The target is a putative pre-16S rRNA nuclease from the Patescibacteria group.

Target sequence: MRILAIDYGQKKVGVALATSQLAEPYKVIRFTSSKTLVKELGKIIEEEQIEKLIIGVSEGKIGEESKRFGEKLKIQFKLPLSFQDETLTTQEAQKLSFEAGIKRKKRKKLEDAFSAALILQAYLDSK

Starting binder sequence: SESEKVKKRLYKKFKKIADNADITEEQKKKLKEKAKINLDKADSIKQAKKVFILYKFAVLILQ

Predicted complex (target, then binder):
């Protein structure tokens, strides 16, 4: 099953992909409008033949926004959707990247893709 | 043990990814060495998978 996970943010999203039981960081999409973001995600969904969406959710307003965004994607692309708690995965991604000695500038550019992969892996492990 | 079998499979898979990556031989050597050490330290299959994802992320960054 080909699964796409999204670490939603207001100005950028991290994207991860799984084609097996192991998640992979894929990319970070920076955007200025929801319409542009949905278009870029649609390209990935088609190219990678995605069959399921995972949306990371946290507490508070950003978590509520992530849920609304996820429901929009479910309707637009007619794909099954699940929400995955991301409260600890962002902090864990930062800690692990720092401990691995990855340079701060390169790390920050792509770190959200790593966070999305941890979200996706947590989903895969829960099944 | 099942945990040690999974760690060996993950390391073997990582070596293949690193060897095929567009990065320097020095980078391949260092990443493989670090991945081995940290996979061995993992105290669960779940943690071993996170270590694998971390080092795949490191390859992505360096390319």
């Amino acid at each position: 099953m080909r699964i796409l996970a999204i670490d939603y943010g207001q100005k950028k999203v991290g994207v991860a992909l799984a084609t097996s039981q192991l998640a992979e960081p894929y990319k970070v999409i920076r955007f200025t409008s929801s319409k542009t973001l949905v278009k870029e995600l649609g390209k990935i969904i088609e190219e990678e033949q995605i069959e399921k969406l995972i949306i990371g959710v946290s507490e508070g307003k950003i978590g509520e926004e992530s849920k609304r965004f996820g429901e929009k994607l479910k309707i637009q692309f007619k794909l099954p959707l699940s929400f995955q708690d991301e409260t600890l995965t962002t902090q864990e991604a930062q800690k692990l990247s720092f401990e691995a000695g990855i340079k701060r500038k390169k790390r920050k550019k792509l770190e959200d893709a790593f966070s999305a992969a941890l979200i996706l892996q947590a989903y895969l492990d829960s099944k | 043990s099942e945990s040690e079998k999974v760690k060996k499979r993950l390391y073997k898979k990582f070596k293949k990814i690193a060897d095929n990556a567009d990065i320097t031989e020095e980078q391949k050597k260092k990443l493989k060495e670090k991945a081995k050490i940290n996979l061995d330290k993992a105290d669960s299959i779940k943690q071993a998978k996170k270590v694998f994802i971390l080092y795949k992320f490191a390859v992505l960054i360096l390319q």

All structures and effects here are computed, so each outcome reflects a prediction rather than a lab measurement.

## Mutant 1: positions 49 and 61

The binder replacements K49→Y + I61→K come out behind the starting design in the prediction, and the model cannot place the mutant reliably. Both sit on the binder's third helix. K49 originally forms a salt bridge with target D125 and lies against L22 and Q121, while I61 rests on target I102, K106 and L110. Tyrosine removes a useful-looking charge, and lysine adds one beside a target lysine, so either could be responsible.

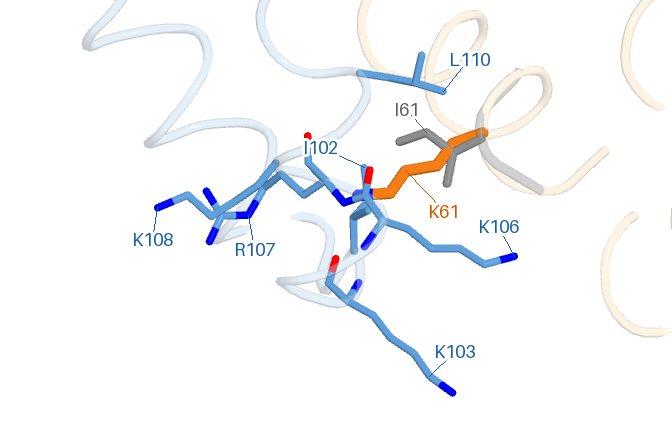
I61→K laid onto the earlier pose near target I102, K106 and L110, with the old side chain gray, the new one orange and target residues blue. Here and below, any dashes link polar atoms that lie close in one sampled model; the text goes by what most predictions agree on, which may be fewer bonds.

## Mutant 2: positions 53 and 58

I53→E + A58→Y is predicted to be damaging, again with no dependable binding pose. Binder I53 sits among target A23, P25, F114 and Q121, a largely nonpolar setting where a glutamate would probably be costly to bury. A58 only grazes target I102, and whether a tyrosine fits there cannot be judged from this pair.

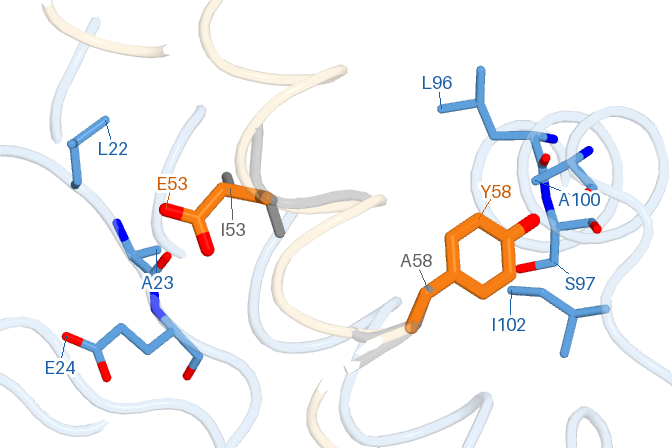
I53→E + A58→Y laid onto the earlier pose, with target A23, L96, A100 and I102.

## Mutant 3: position 57

F57→W is predicted to be tolerated, scoring about level with the starting design, which stays in place. The binder's phenylalanine contacts target P25, I102, L110, E111 and F114. Tryptophan keeps these, reaches S97 and R107, and hydrogen bonds to the backbone of L110. The site evidently has room for a larger ring, but the extra contacts bring no clear gain.

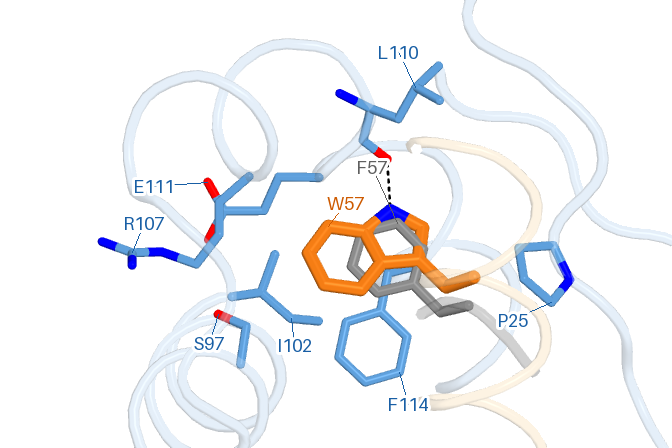
F57→W among target P25, S97, I102, R107, L110, E111 and F114.

## Mutant 4: positions 56 and 58

With K56→R + A58→L, predicted affinity rises sharply. Arginine preserves the salt bridge that lysine makes with target E24 and also lies against P25, which binder I53 no longer touches. Leucine turns alanine's glancing contact with target I102 into proper hydrophobic packing. Both plausibly help by covering more surface with compatible chemistry, though their shares cannot be separated. This becomes the best design so far, and both replacements carry forward.

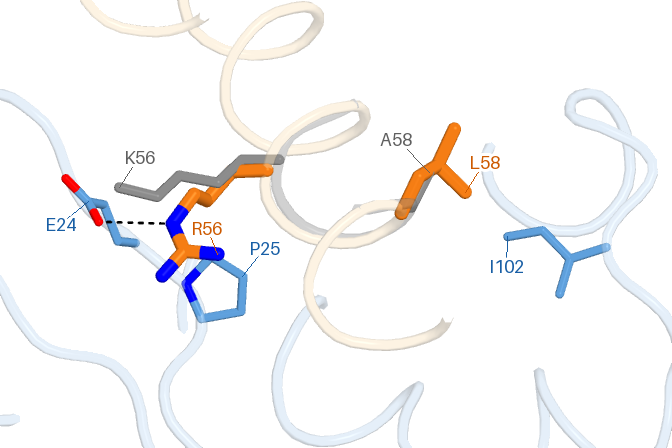
K56→R + A58→L with target E24, P25 and I102.

## Mutant 5: positions 49 and 53

K49→Y + I53→L lands far behind the best design so far, and the predicted pose is uncertain. Binder I53 now fits against target A23, F114, L118 and Q121. Leucine is similarly hydrophobic but branches differently, which might spoil that fit. However, the tyrosine also removes the charge paired with target D125, so leucine may have little to do with the loss.

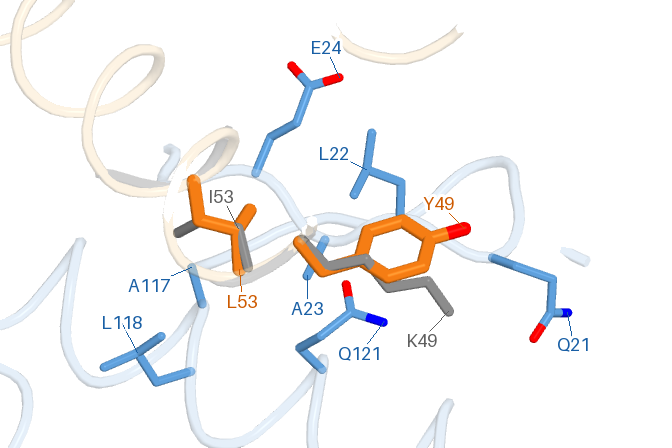
I53→L + K49→Y laid onto the earlier pose, with target L22, A23, L118 and Q121.

## Mutant 6: position 49

On its own, K49→Y is predicted to be severely damaging, leaving no trustworthy pose. Lysine suits this spot: its hydrocarbon stem can lie along target L22 and Q121 while its charged tip meets D125. A neutral ring cannot make that ionic pair. This replacement could be enough to explain mutants 1 and 5, which therefore say little about their other replacements.

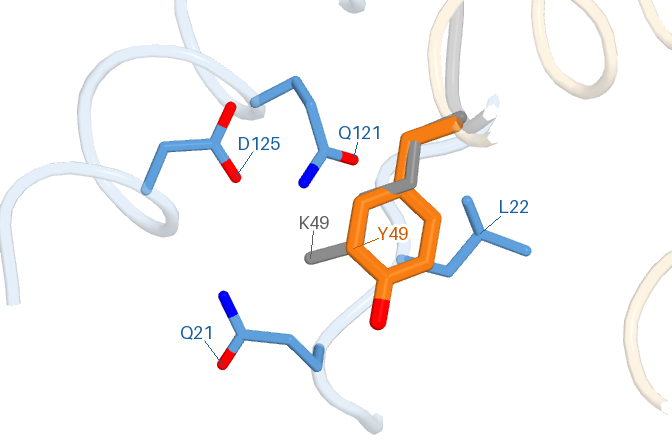
K49→Y beside target Q21, L22, Q121 and D125.

## Mutant 7: positions 10 and 56

Predicted affinity falls steeply with L10→Q + R56→F, and the model does not settle on a pose. L10, on the binder's first helix, makes a nonpolar contact with target L22 that glutamine is less suited to. Phenylalanine at 56 might still cover target P25, but it cannot form arginine's salt bridge with E24. Either loss could matter.

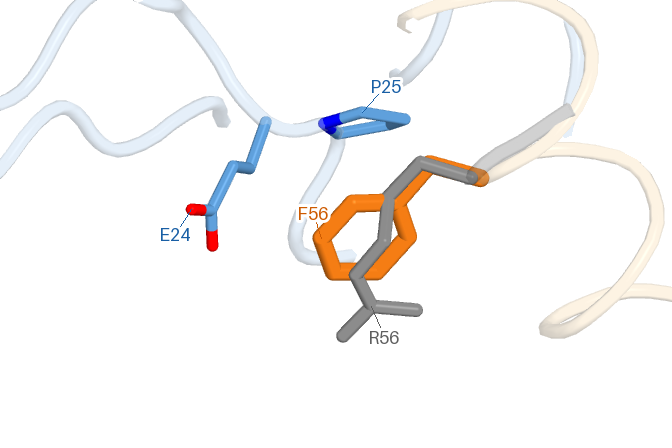
R56→F next to target E24 and P25.

## Mutant 8: positions 10 and 57

L10→E + F57→V also comes out far behind in the prediction, with the binder's placement in doubt. Glutamate brings a charge to the contact with target L22. Valine is probably too short to span target I102, L110, E111 and F114 as the phenylalanine ring does. The pair does not reveal which costs more.

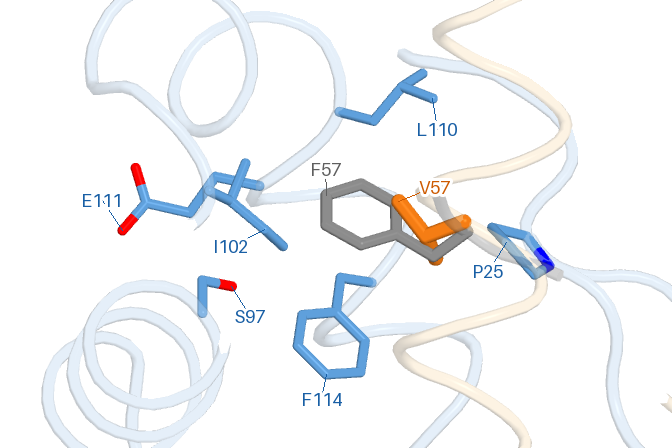
F57→V with target P25, I102, L110, E111 and F114.

## Mutant 9: position 61

I61→V is predicted to be advantageous. Though a carbon smaller, valine keeps isoleucine's contacts with target I102, K106 and L110, and its backbone forms a hydrogen bond with K106. Nearby, binder L54 gains contact with target L96 and binder L58 with A100, while F57 loses I102. The smaller side chain may let the helix seat a little differently. V61 joins the best design so far.

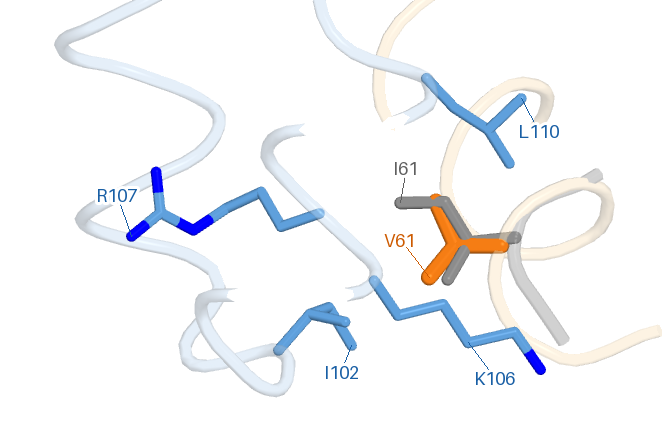
I61→V against target I102, K106, R107 and L110.

## Mutant 10: positions 49 and 60

K49→M + L60→K sends predicted affinity far down, and no convincing pose emerges. Methionine resembles lysine's stem but has no charge for target D125, a deficit it shares with tyrosine. Meanwhile, lysine at 60 replaces a leucine that rests on the nonpolar ring of target P25. Both changes could contribute.

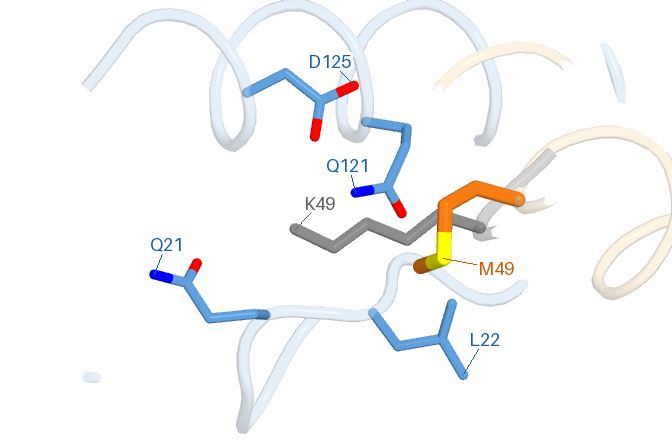
K49→M near target Q21, L22, Q121 and D125.

## Mutant 11: positions 56 and 57

R56→L + F57→Y finishes well behind the best design so far in the prediction, by a large margin. Leucine still touches target E24 and P25, but the salt bridge is gone. Tyrosine retains phenylalanine's contacts with target L110, E111 and F114, adds S97 and hydrogen bonds to the backbone of R107. The missing charge at 56 is the likelier culprit, although neither replacement is tested alone.

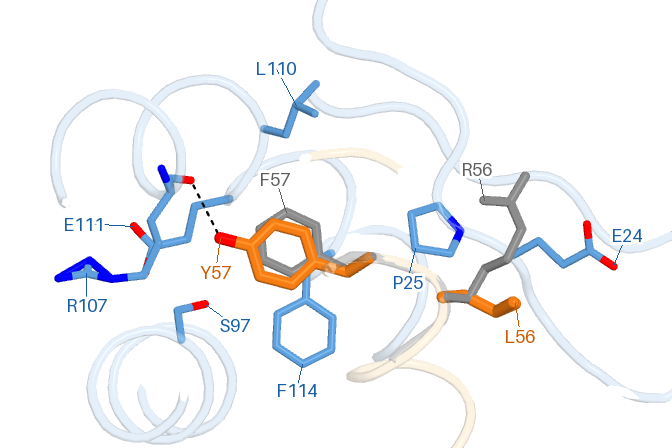
F57→Y + R56→L with target E24, P25, S97, R107, L110 and F114.

## Mutant 12: position 61

Predicted affinity falls with V61→K. Where valine nestles against target I102, K106 and L110, lysine only brushes L110, and the backbone hydrogen bond disappears. Other contacts shift too: binder F57 trades target E111 for A113, R56 loses its packing against E24, and L58 leaves A100. A long, positive side chain seems poorly matched to a hydrophobic patch bordered by target K106.

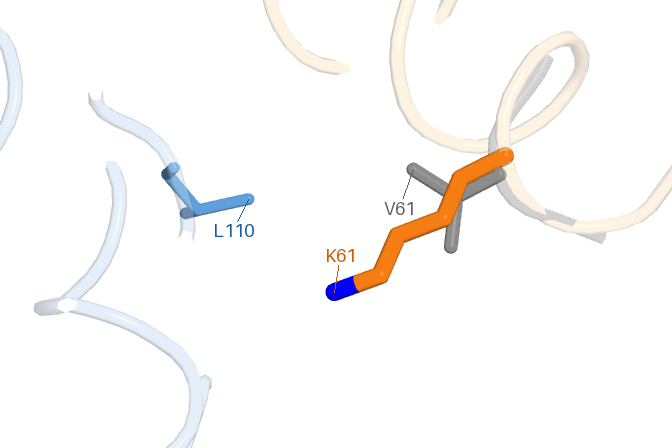
V61→K near target L110, with the old binder laid onto the new pose.

## Mutant 13: positions 52 and 61

F52→L + V61→I comes out behind in the prediction. Leucine at 52 still contacts target L22, as phenylalanine does. Isoleucine at 61 keeps valine's neighbors but lacks the backbone hydrogen bond to target K106, and binder R56 slips off P25. Since this undoes the favorable replacement of mutant 9, position 61 may account for the drop, leaving the effect of leucine uncertain.

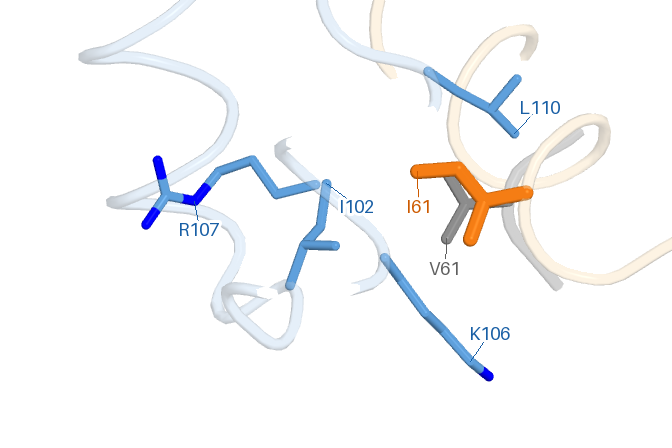
V61→I beside target I102, K106, R107 and L110.

## Mutant 14: positions 10 and 57

The pair L10→V + F57→Y comes out ahead in the prediction. Tyrosine again keeps the ring's contacts with target L110, E111 and F114, reaches S97 and hydrogen bonds to the backbone of R107, this time with binder R56 intact. The first helix loosens its hold on target L22: V10 only skims it, and binder K13 loses contact with it. The tyrosine is the more obvious source of the gain, but valine's part is not isolated. Both carry into the best design so far.

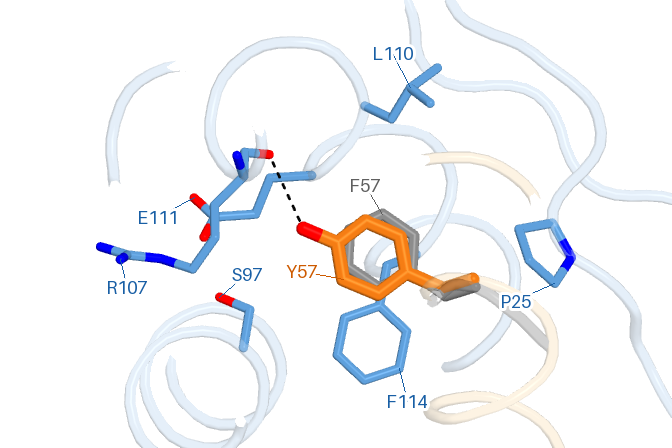
F57→Y among target P25, S97, R107, L110, E111 and F114.

## Mutant 15: position 49

In this new background, K49→Y is once more predicted to be heavily damaging. This time there is a pose to inspect: tyrosine keeps lysine's contacts with target L22 and Q121 and adds Q21, but the salt bridge with D125 is lost. That supports the inference that extra packing cannot stand in for the charge here.

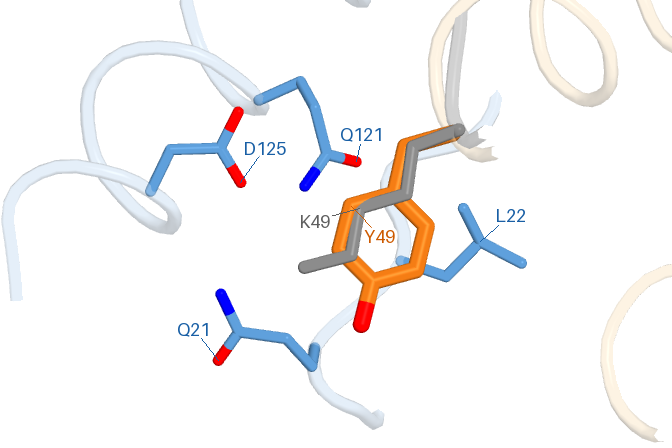
K49→Y with target Q21, L22, Q121 and D125.

## Mutant 16: positions 53 and 56

I53→D + R56→Y brings a large fall in predicted affinity and an unreliable pose. Aspartate puts a negative charge where isoleucine is enclosed by target A23, F114, A117, L118 and Q121. Tyrosine gives up the salt bridge with target E24. Each echoes an earlier losing pair, and neither can be singled out.

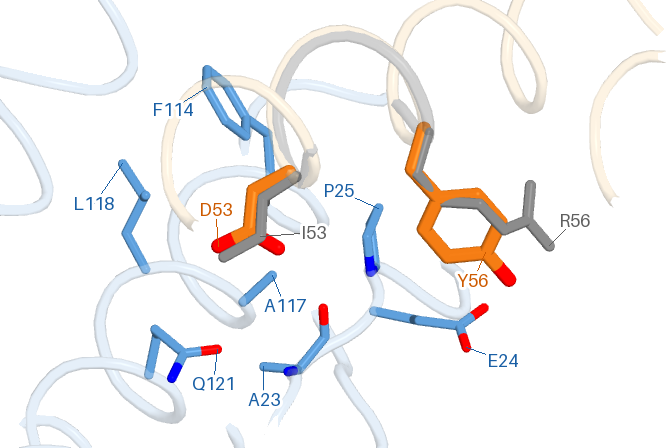
I53→D + R56→Y laid onto the earlier pose, with target A23, E24, P25, F114 and L118.

## Mutant 17: positions 53 and 57

I53→Q + Y57→W trails far behind in the prediction. Glutamine hydrogen bonds to target Q121 and the backbone of A23, but loses isoleucine's contact with L118. Tryptophan adds packing and shifts the ring's hydrogen bond from the backbone of target R107 to that of L110. Binder K46 and R56 also lose packing against target D125 and E24, respectively. Tryptophan was tolerated in place of phenylalanine, so suspicion leans toward a polar residue in the hydrophobic site at 53, though losing tyrosine may also count.

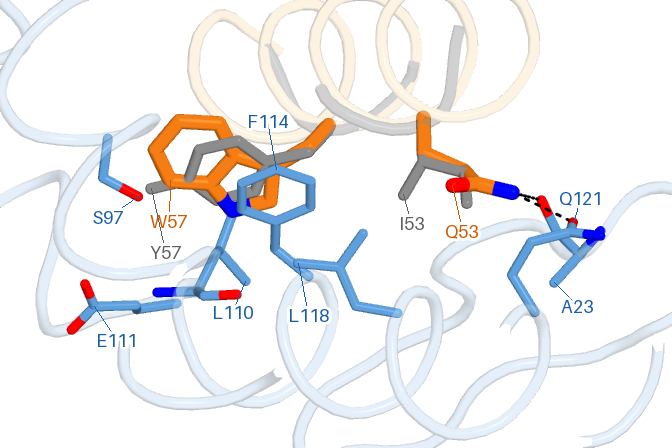
Y57→W + I53→Q with target A23, S97, L110, F114, L118 and Q121.

## Mutant 18: positions 52 and 58

F52→M + L58→N is predicted to be strongly damaging. Phenylalanine lies against target L22 and E24, whereas methionine makes only faint contact with L22. Asparagine still meets target I102 but loses leucine's contact with A100. Binder K13 also loses its salt bridge with target E24. Thinner hydrophobic coverage at either position could explain the drop.

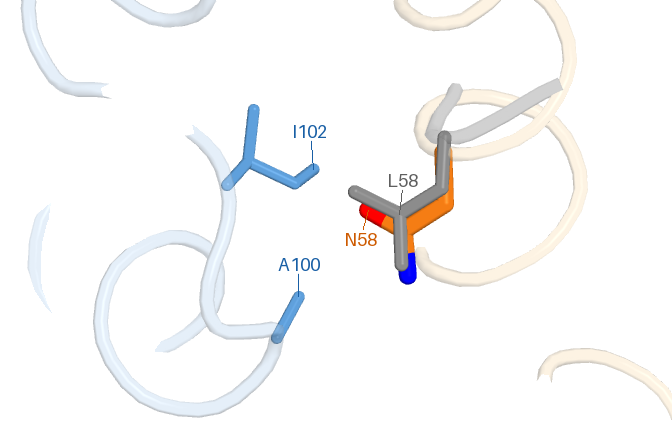
L58→N beside target A100 and I102.

## Mutant 19: position 60

With L60→I, predicted affinity falls sharply. Both side chains contact target P25; elsewhere, binder I53 gains P25 and Y57 loses target S97. These small shifts do not explain so large an effect. Isoleucine branches closer to the backbone and may sit less comfortably in the helix, but that is conjecture.

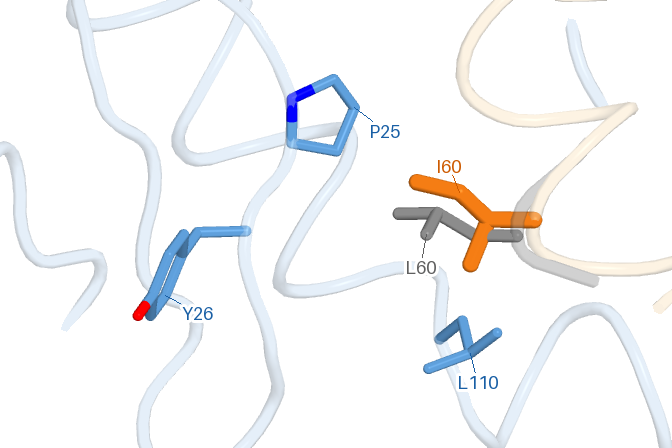
L60→I near target P25, Y26 and L110.

## What the predictions favor

The best design overall is mutant 14, which carries L10→V + K56→R + F57→Y + A58→L + I61→V. It comes out far ahead of the starting design in the prediction, with a confidently modelled interface.

Final binder sequence: SESEKVKKRVYKKFKKIADNADITEEQKKKLKEKAKINLDKADSIKQAKKVFILYRYLVLVLQ

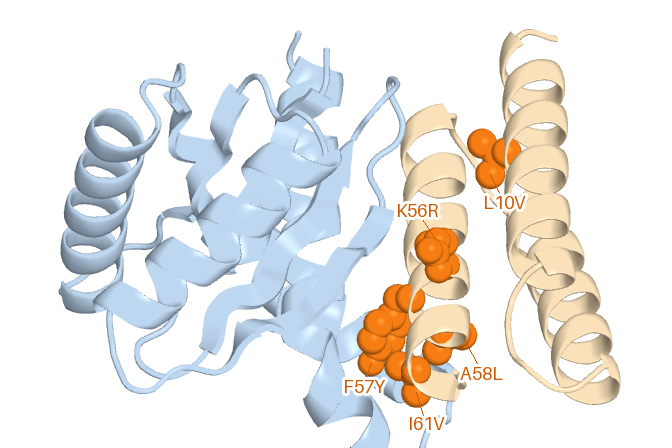
The whole final complex, with the target pale blue, the binder pale orange and side chains that differ from the start as orange spheres.

The predictions favor a binder whose third helix lays hydrophobic side chains along the target, flanked by positive charges. The best-supported charge is K49, paired with target D125. R56 pairs with target E24, and every mutant that neutralizes it loses, though always alongside another replacement. Binder K13 and K50 also form salt bridges, with target E24 and E92, but neither is varied.

In the hydrophobic center, the favored design keeps I53 against target F114, A117 and L118, with L54 on target L96 and F114. Position 57 appears to want an aromatic ring over target L110 and F114, and tyrosine also offers a hydrogen bond to the backbone of R107. Around the edges, the preferred set is F52 on target L22, L58 on A100 and I102, L60 on P25, and a compact V61 among I102, K106 and L110.

The clearest things to avoid are tyrosine at 49, lysine at 61 and isoleucine at 60. Paired replacements also argue, less directly, against polar or acidic residues at 10 and 53, a neutral residue at 56, a small one at 57 and a polar one at 58. Added contacts alone are a poor guide: the predictions favor keeping the charge pairs intact and matching each hydrophobic side chain to the shape of its site.